Scientist: A lone tryptophan sits in a loop beside the helices that form this site on the target, a DUF503 domain-containing protein from Bacillota.

The target sequence is: MRVLIIKVYLRAQWVHSLKEKRMIIKSIISRLRNKFNVSVSEIDYQDIHKEMAIGIVAICGTAAIADSTMESIISFIEENTDATITNIECEKEVF

The starting binder is an antibody Fv: VH: EVQLVQSGAEVKKPGSSVKVSCKASGGTFSNYAISWVRQAPGQGLEWMGAIDGDTGTTNYAQKFQGRVTITADESTSTAYMELSSLRSEDTAVYYCARQNEISALLRYWGQGTLVTVSS VL: NFMLTQPHSVSESPGKTVTISCTRSSGSIDDNPVQWYQQRPGSAPTTVIYEAGNRPSGVPDRFSGSIDSSSNSASLTISGLKTEDEADYYCQSSDDSKDVLIFGGGTKLTVL

The two are predicted to dock like this:
Amino acid sequence: MRVLIIKVYLRAQWVHSLKEKRMIIKSIISRLRNKFNVSVSEIDYQDIHKEMAIGIVAICGTAAIADSTMESIISFIEENTDATITNIECEKEVF
Amino acid sequence: EVQLVQSGAEVKKPGSSVKVSCKASGGTFSNYAISWVRQAPGQGLEWMGAIDGDTGTTNYAQKFQGRVTITADESTSTAYMELSSLRSEDTAVYYCARQNEISALLRYWGQGTLVTVSS
Amino acid sequence: NFMLTQPHSVSESPGKTVTISCTRSSGSIDDNPVQWYQQRPGSAPTTVIYEAGNRPSGVPDRFSGSIDSSSNSASLTISGLKTEDEADYYCQSSDDSKDVLIFGGGTKLTVL
């Protein structure tokens, strides 16, 4: 069994208010939670207009499933937002 | 480059069915939903339903529930919309559109398929 | 579900500014991104504003979008009107789960 932990950092250059950012990040979190059945939350930059940080956790039965889940999540984010991924931190903990 | 190409125009009799295809190219099919939107002559845009490219889950507008069936074939990246029990008021241009799964934006549209229902 | 209400038509002179409203009947306009589409006769719609205030590449900066939380509405504003802006404009939003999409009734913009 593996615990997949992903931190995704995004920049939305067009955003001019915290209200606009919150609308975007709420949508990202909601869709990720529903599509991948993961635990997901905003983990930093709550007060910064153009920056977003999202924490994602999933339980995976195998290393292969953990790798494919990570790749699918990142591909989904990249193809469904104009926000630029600026960094990705990923850990796969064996338990 | 994202492109959606729909099947050609159709002329149908009342009471029959029509099935329109929408082949998507570019991007990863499982990352999108495909929405179907129609527009009767001189009228506005009307959302009919969508299918998730990953799970195959469908959602339909209440108006079309029971008459519309949306399917997809991931291996060919093609979505289909079938509308049954056709009436003259179903005469419209039918569009498919690639739906952004996060914002629900219909970012890329097919060219449209004219379906004419006449006696 | 909910409705999005737009004025049926608006008109204004070249060089002036027009605002097209889109009022949501139930649910929060703040929580559900609003898109704006332009449609010319015989063509598929194209995006002019998405996620309330964003412009796709190639859309002039005279197009802008805004949200008014107190009236539960969105607005498309077109400044410096040109004759090529004459088209039908539709707003679009979704329910909270993004399972149902709704279009506004559309607004015919005439540039006189």

How should I read the comparisons?

Colleague: Every structure and every effect on binding here is computed rather than measured. HC and LC mark the binder's heavy and light chains, numbered sequentially along each, and all other residues are the target's. Each design is compared with the baseline, the best one so far.

Scientist: Is HC Arg107→Asp worth synthesizing if my goal is tighter binding?

Colleague: No, it is predicted to bind worse. HC Arg107, in CDR-H3, forms a salt bridge with target Asp82. Reversing the charge could set two carboxylates against each other, but that is an inference, because the edited complex has no reliable structure.

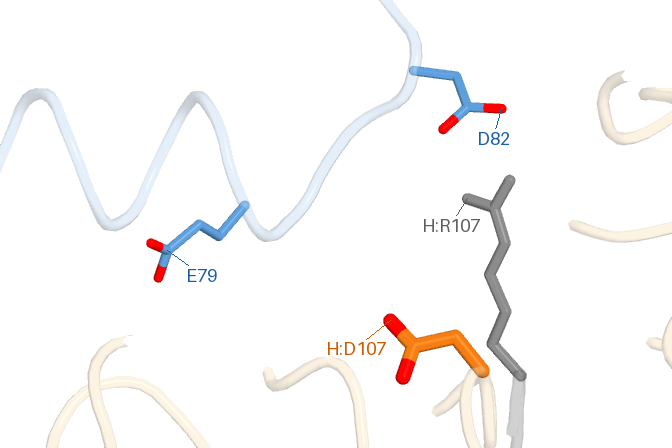
HC Arg107→Asp, with the old side chain in gray, the new one in orange, and target Glu79 and Asp82 in blue. Each close-up shows one of several predicted models, with close polar atoms joined by dashes; the discussion ignores those that don't recur across predictions.

Scientist: True or false: relative to the baseline, HC Gln99→Glu would favor binding.

Colleague: False; it is expected to disfavor binding. This CDR-H3 glutamine has no steady contact with the target, and the glutamate design cannot be placed with confidence. The edit adds a negative charge with little change in shape, but the contacts don't explain the loss.

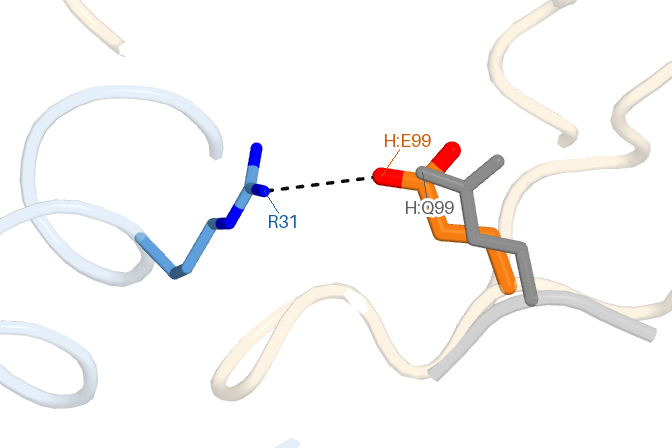
HC Gln99→Glu, shown with target Arg31.

Scientist: Does HC Leu105→Ala improve or worsen binding?

Colleague: It improves predicted binding greatly and becomes the baseline. Neither side chain at this CDR-H3 position touches the target steadily. Elsewhere, though, HC Ile102 gains packing against target Thr81, and LC Glu51 now both packs against and hydrogen-bonds to that threonine. Removing bulk may let the neighboring loops settle closer.

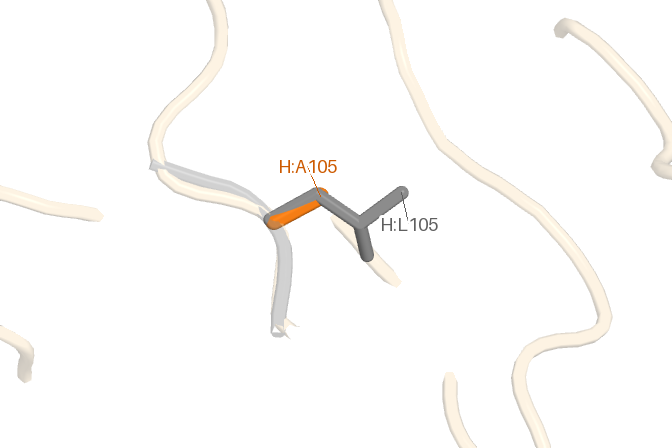
HC Leu105→Ala, with no target residue near enough to draw.

Scientist: Should HC Asn31→Tyr with HC Ile102→Leu bind worse than this baseline, or better?

Colleague: Far worse, by prediction. HC Asn31 in CDR-H1 hydrogen-bonds to target Ser75 and Glu79, while HC Ile102 in CDR-H3 nestles among Ser27, Ile28, Arg31, Phe76, Asn80 and Thr81. Two well-connected positions change together and no trustworthy arrangement emerges, so this design alone cannot divide the blame.

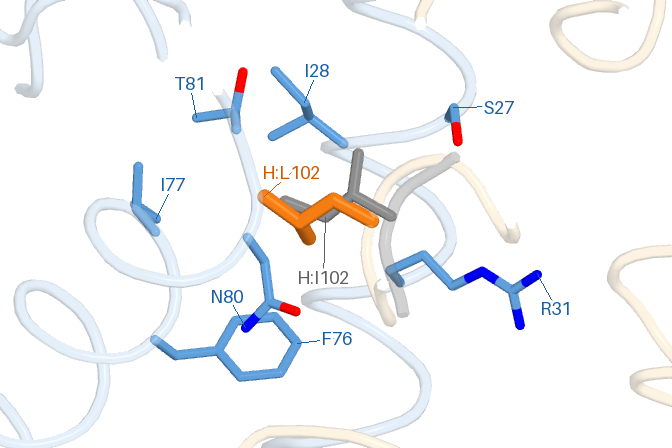
HC Ile102→Leu, one of the paired edits, with target residues including Ile28, Arg31 and Phe76.

Scientist: Is the design with only HC Ile102→Leu a better binder than the baseline?

Colleague: No, it is modelled as a poorer binder, though less so than the pair. Leucine keeps target Ile28, Phe76, Asn80 and Thr81 and makes a backbone hydrogen bond to Ser27, but loses the packing against Ser27 and Arg31. The two side chains are the same size, so the pocket probably prefers isoleucine's branch close to the backbone.

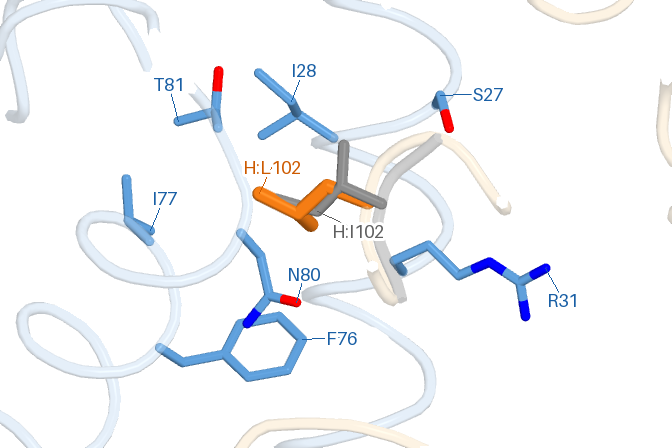
HC Ile102→Leu among target Ser27, Ile28, Arg31, Phe76, Asn80 and Thr81.

Scientist: Does LC Asn32→Phe bind the target more tightly than the baseline?

Colleague: No, predicted binding is weaker. The CDR-L1 asparagine only grazes target Met23, and the ring does no more, so the added hydrophobic surface finds no real partner. A salt bridge from HC Arg107 to Asp82 shows up in this design, but the contacts leave the decline unexplained.

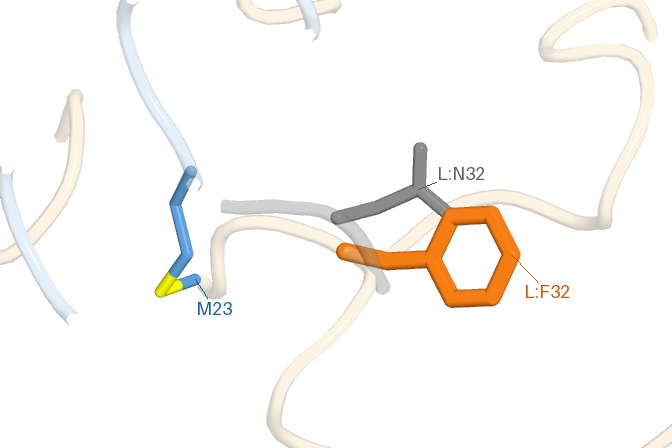
LC Asn32→Phe, shown with target Met23.

Scientist: For tighter binding, is HC Asn100→Arg with LC Asn54→Phe worth making?

Colleague: No, it is expected to bind far worse. In CDR-H3, HC Asn100 hydrogen-bonds to the backbone of target Asn80; arginine bonds to the Glu79 backbone instead and forms a salt bridge with Asp82. In CDR-L2, phenylalanine still lies against Trp14 but replaces a hydrogen bond to Asp82 with packing. A nonpolar ring beside a carboxylate may be costly, though neither edit is tested alone.

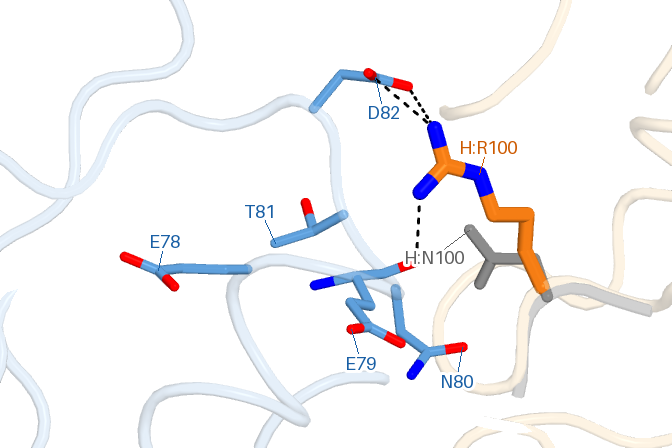
HC Asn100→Arg, shown with the target stretch from Glu78 to Asp82.

Scientist: True or false: LC Gly53→Phe would favor binding over the baseline.

Colleague: False; the prediction is that it disfavors binding. This CDR-L2 glycine just brushes target Trp14. Phenylalanine reaches Glu20, and some contacts appear elsewhere, but LC Glu51 loses its backbone hydrogen bond to Trp14, HC Ile102 its packing with Thr81, and LC Asp30 its packing with Lys19. Making room for the ring seems to shift the interface.

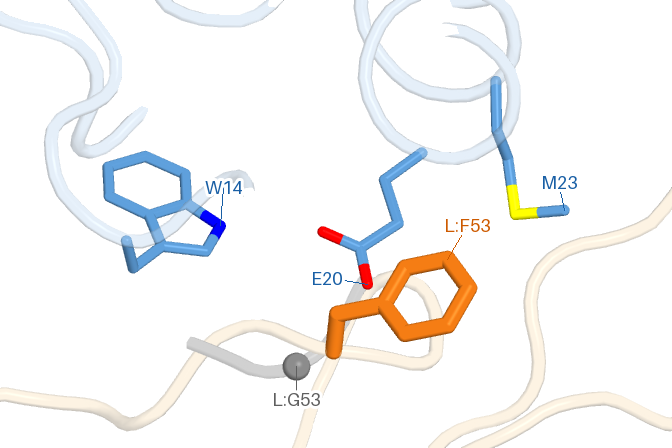
LC Gly53→Phe, shown with target Trp14, Glu20 and Met23.

Scientist: Can you tell me whether LC Ala52→Leu improves or worsens binding?

Colleague: It worsens computed binding. The CDR-L2 alanine tucks against target Glu20 and Ile24 while its backbone hydrogen-bonds to Trp14. Leucine meets Glu20 and Met23, giving up both Ile24 and that bond. The space probably fits a methyl group better than a longer branch.

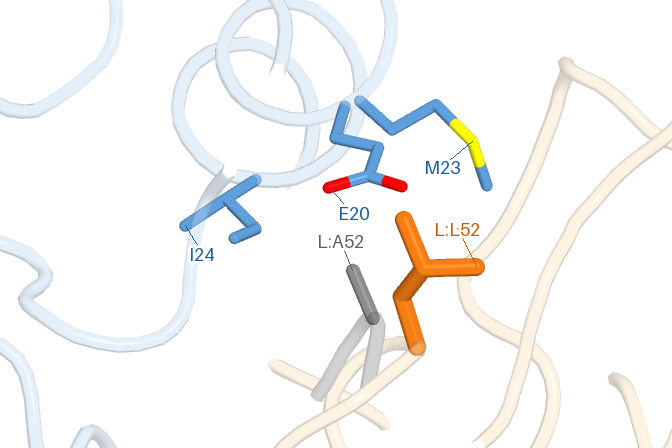
LC Ala52→Leu beside target Glu20, Met23 and Ile24.

Scientist: In deciding what to keep, should I expect HC Glu101→Asp to bind worse or better than the baseline?

Colleague: Expect worse. HC Glu101 in CDR-H3 forms salt bridges with both target Arg31 and Lys35. Aspartate keeps the backbone hydrogen bonds to Arg31 and Asn80 and the contact with Phe76, but loses both bridges. The charge is unchanged, so being one methylene shorter likely leaves it out of reach.

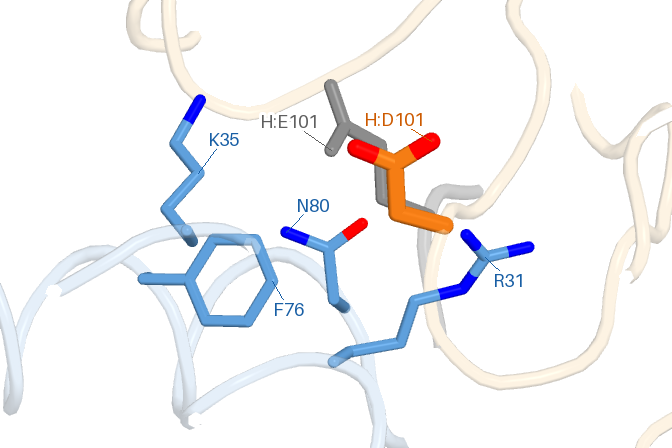
HC Glu101→Asp, shown with target Arg31, Lys35, Phe76 and Asn80.

Scientist: Does HC Ser30→Gly with LC Ala52→Gly make a better binder than the baseline?

Colleague: No, a far poorer one in the predictions. At HC position 30 in CDR-H1, glycine preserves the backbone hydrogen bond to target Lys35. At LC position 52, it loses the Trp14 bond and the Ile24 packing, and hardly reaches Glu20. The missing methyl may matter, and glycines may loosen both loops, but the effects aren't separated.

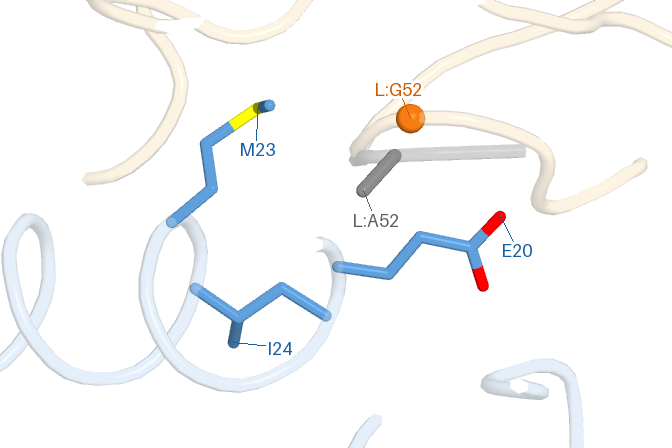
LC Ala52→Gly beside target Glu20, Met23 and Ile24.

Scientist: Does HC Gly27→Asp with HC Glu101→Asp bind more tightly than the baseline?

Colleague: No, modelled binding is much weaker. HC Gly27 in CDR-H1 skims target Glu79, so an aspartate there might be repelled. The pair fares worse than HC Glu101→Asp alone, which suggests an added cost, but the structure is too uncertain to show its cause.

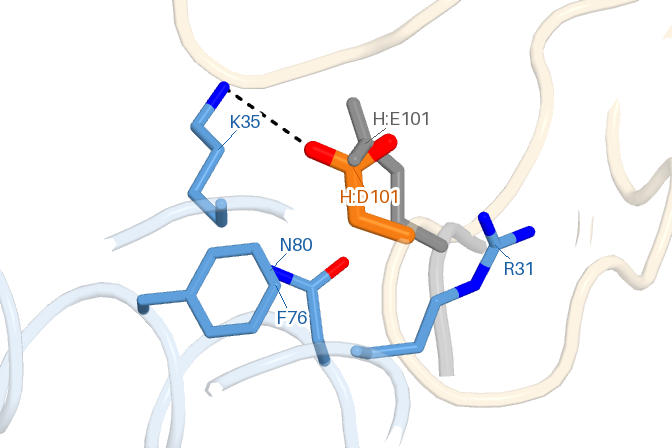
HC Glu101→Asp, one of the paired edits, with target Arg31, Lys35, Phe76 and Asn80.

Scientist: Is HC Glu101→Asp with LC Asp31→Ser worth synthesizing for tighter binding?

Colleague: No, it is predicted to bind worse. The shorter HC side chain again misses both salt bridges. In CDR-L1, aspartate and serine alike make only glancing contact with target Lys26. The outcome resembles HC Glu101→Asp alone, so the serine offers no evident rescue.

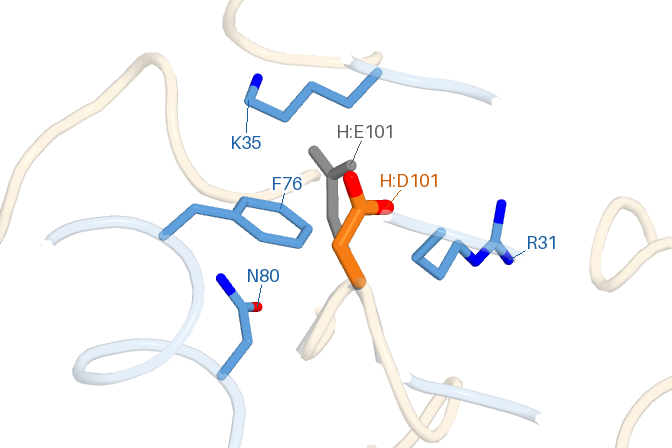
HC Glu101→Asp in this design, with target Arg31, Lys35, Phe76 and Asn80.

Scientist: True or false: relative to the baseline, LC Gly53→Leu would favor binding.

Colleague: False; it is expected to disfavor binding strongly. Like phenylalanine, leucine reaches target Glu20, while LC Glu51 loses its backbone bond to Trp14 and HC Ile102 leaves Thr81. Here LC Glu51 also stops packing against Trp14. Both results suggest the loop needs glycine's small size or backbone freedom to sit against the tryptophan.

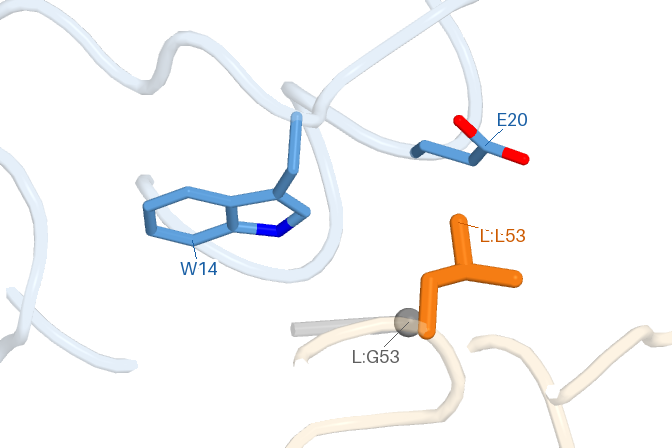
LC Gly53→Leu, shown with target Trp14 and Glu20.

Scientist: Does HC Asn31→Phe improve or worsen binding?

Colleague: It worsens predicted binding. Asparagine hydrogen-bonds to target Ser75 and Glu79, and through its backbone to Asn80, while resting on Phe76. Phenylalanine lies against Ser75, Phe76 and Glu79 but makes none of those bonds. Packing apparently cannot replace polar pairing on this helix.

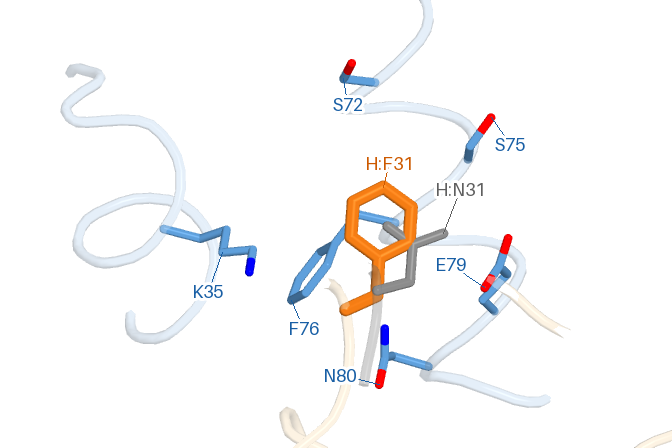
HC Asn31→Phe, with target residues including Ser75, Phe76, Glu79 and Asn80.

Scientist: Should HC Glu101→Phe with LC Ala52→Gly bind worse than the baseline, or better?

Colleague: Worse, as modelled. The ring keeps the backbone hydrogen bonds and packs against target Arg31 and Phe76, but cannot form glutamate's salt bridges. The LC glycine has no steady contact where alanine met Trp14, Glu20 and Ile24. Either loss could contribute.

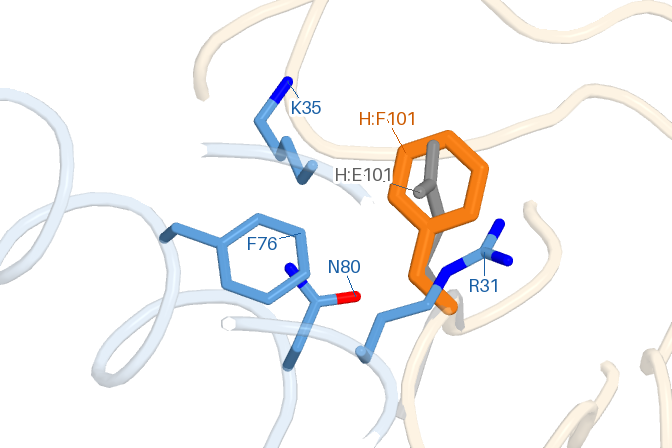
HC Glu101→Phe, shown with target Arg31, Lys35, Phe76 and Asn80.

Scientist: Is the design with HC Asn100→Leu and LC Pro33→Leu a better binder than the baseline?

Colleague: Yes, it is predicted to be far better, and both edits join the baseline. HC Leu100 gives up the hydrogen bond to the target Asn80 backbone and only grazes Glu79 and Asn80. LC Leu33 in CDR-L1 rests on Met23, as proline did. Elsewhere, LC Glu51 gains packing with Ile24 and no longer crowds the like-charged Asp82, although HC Asp54 loses its salt bridge to Lys35. A better-seated light chain may explain the gain, but neither edit can take the credit alone.

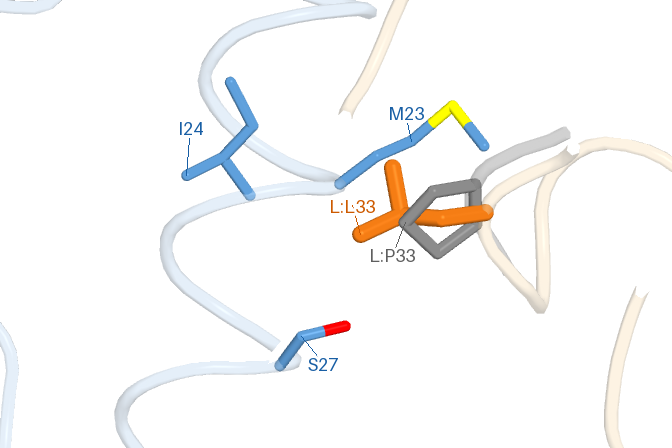
LC Pro33→Leu beside target Met23, Ile24 and Ser27.

Scientist: Does HC Asp54→Ala with LC Asp30→Phe bind more tightly than that baseline?

Colleague: No, computed binding is weaker. In CDR-H2, alanine all but loses the aspartate's packing against target Lys35. In CDR-L1, phenylalanine touches Lys19 and Met23 but sacrifices the salt bridge to Lys19. LC Glu51 also moves near Asp82 again. Removing acids beside two lysines plausibly hurts, though their shares are unknown.

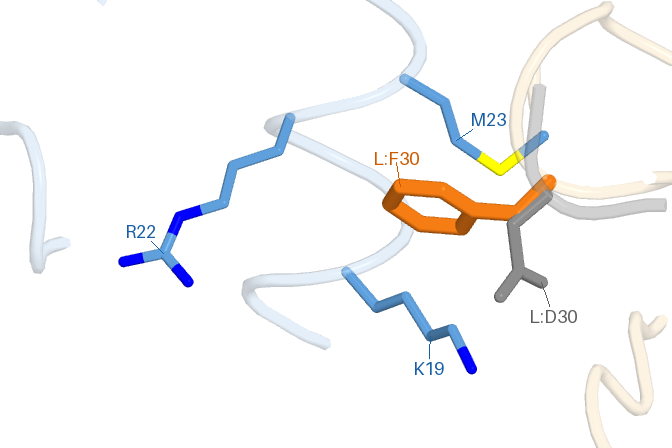
LC Asp30→Phe, shown with target Lys19, Arg22 and Met23.

Scientist: Which design is best overall?

Colleague: The one carrying HC Leu105→Ala, HC Asn100→Leu and LC Pro33→Leu. It is predicted to bind far better than the start, with a confidently modelled interface.

Its sequence is: VH: EVQLVQSGAEVKKPGSSVKVSCKASGGTFSNYAISWVRQAPGQGLEWMGAIDGDTGTTNYAQKFQGRVTITADESTSTAYMELSSLRSEDTAVYYCARQLEISAALRYWGQGTLVTVSS VL: NFMLTQPHSVSESPGKTVTISCTRSSGSIDDNLVQWYQQRPGSAPTTVIYEAGNRPSGVPDRFSGSIDSSSNSASLTISGLKTEDEADYYCQSSDDSKDVLIFGGGTKLTVL

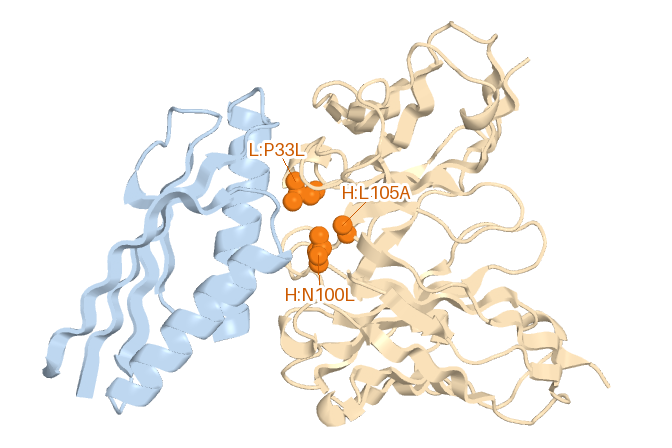
The whole final complex, with the target in pale blue, the binder in pale orange, and side chains that differ from the start as orange spheres.

Scientist: So what does this target want from a binder?

Colleague: On the heavy chain, the predictions favor isoleucine at HC 102 in the pocket by target Ile28 and Phe76, a glutamate at HC 101 long enough to reach Arg31 and Lys35, and a hydrogen-bonding asparagine at HC 31 facing Ser75 and Glu79. On the light chain, they favor alanine at LC 52 and glycine at LC 53 near Trp14, and probably an acid at LC 30 for Lys19.

They also favor alanine over leucine at HC 105, and leucines together at HC 100 and LC 33, edits whose new contacts appear at other residues. They argue against adding bulk to that tight CDR-L2 turn, placing acids at HC 99 or HC 107, and trading salt bridges or hydrogen bonds for aromatic packing.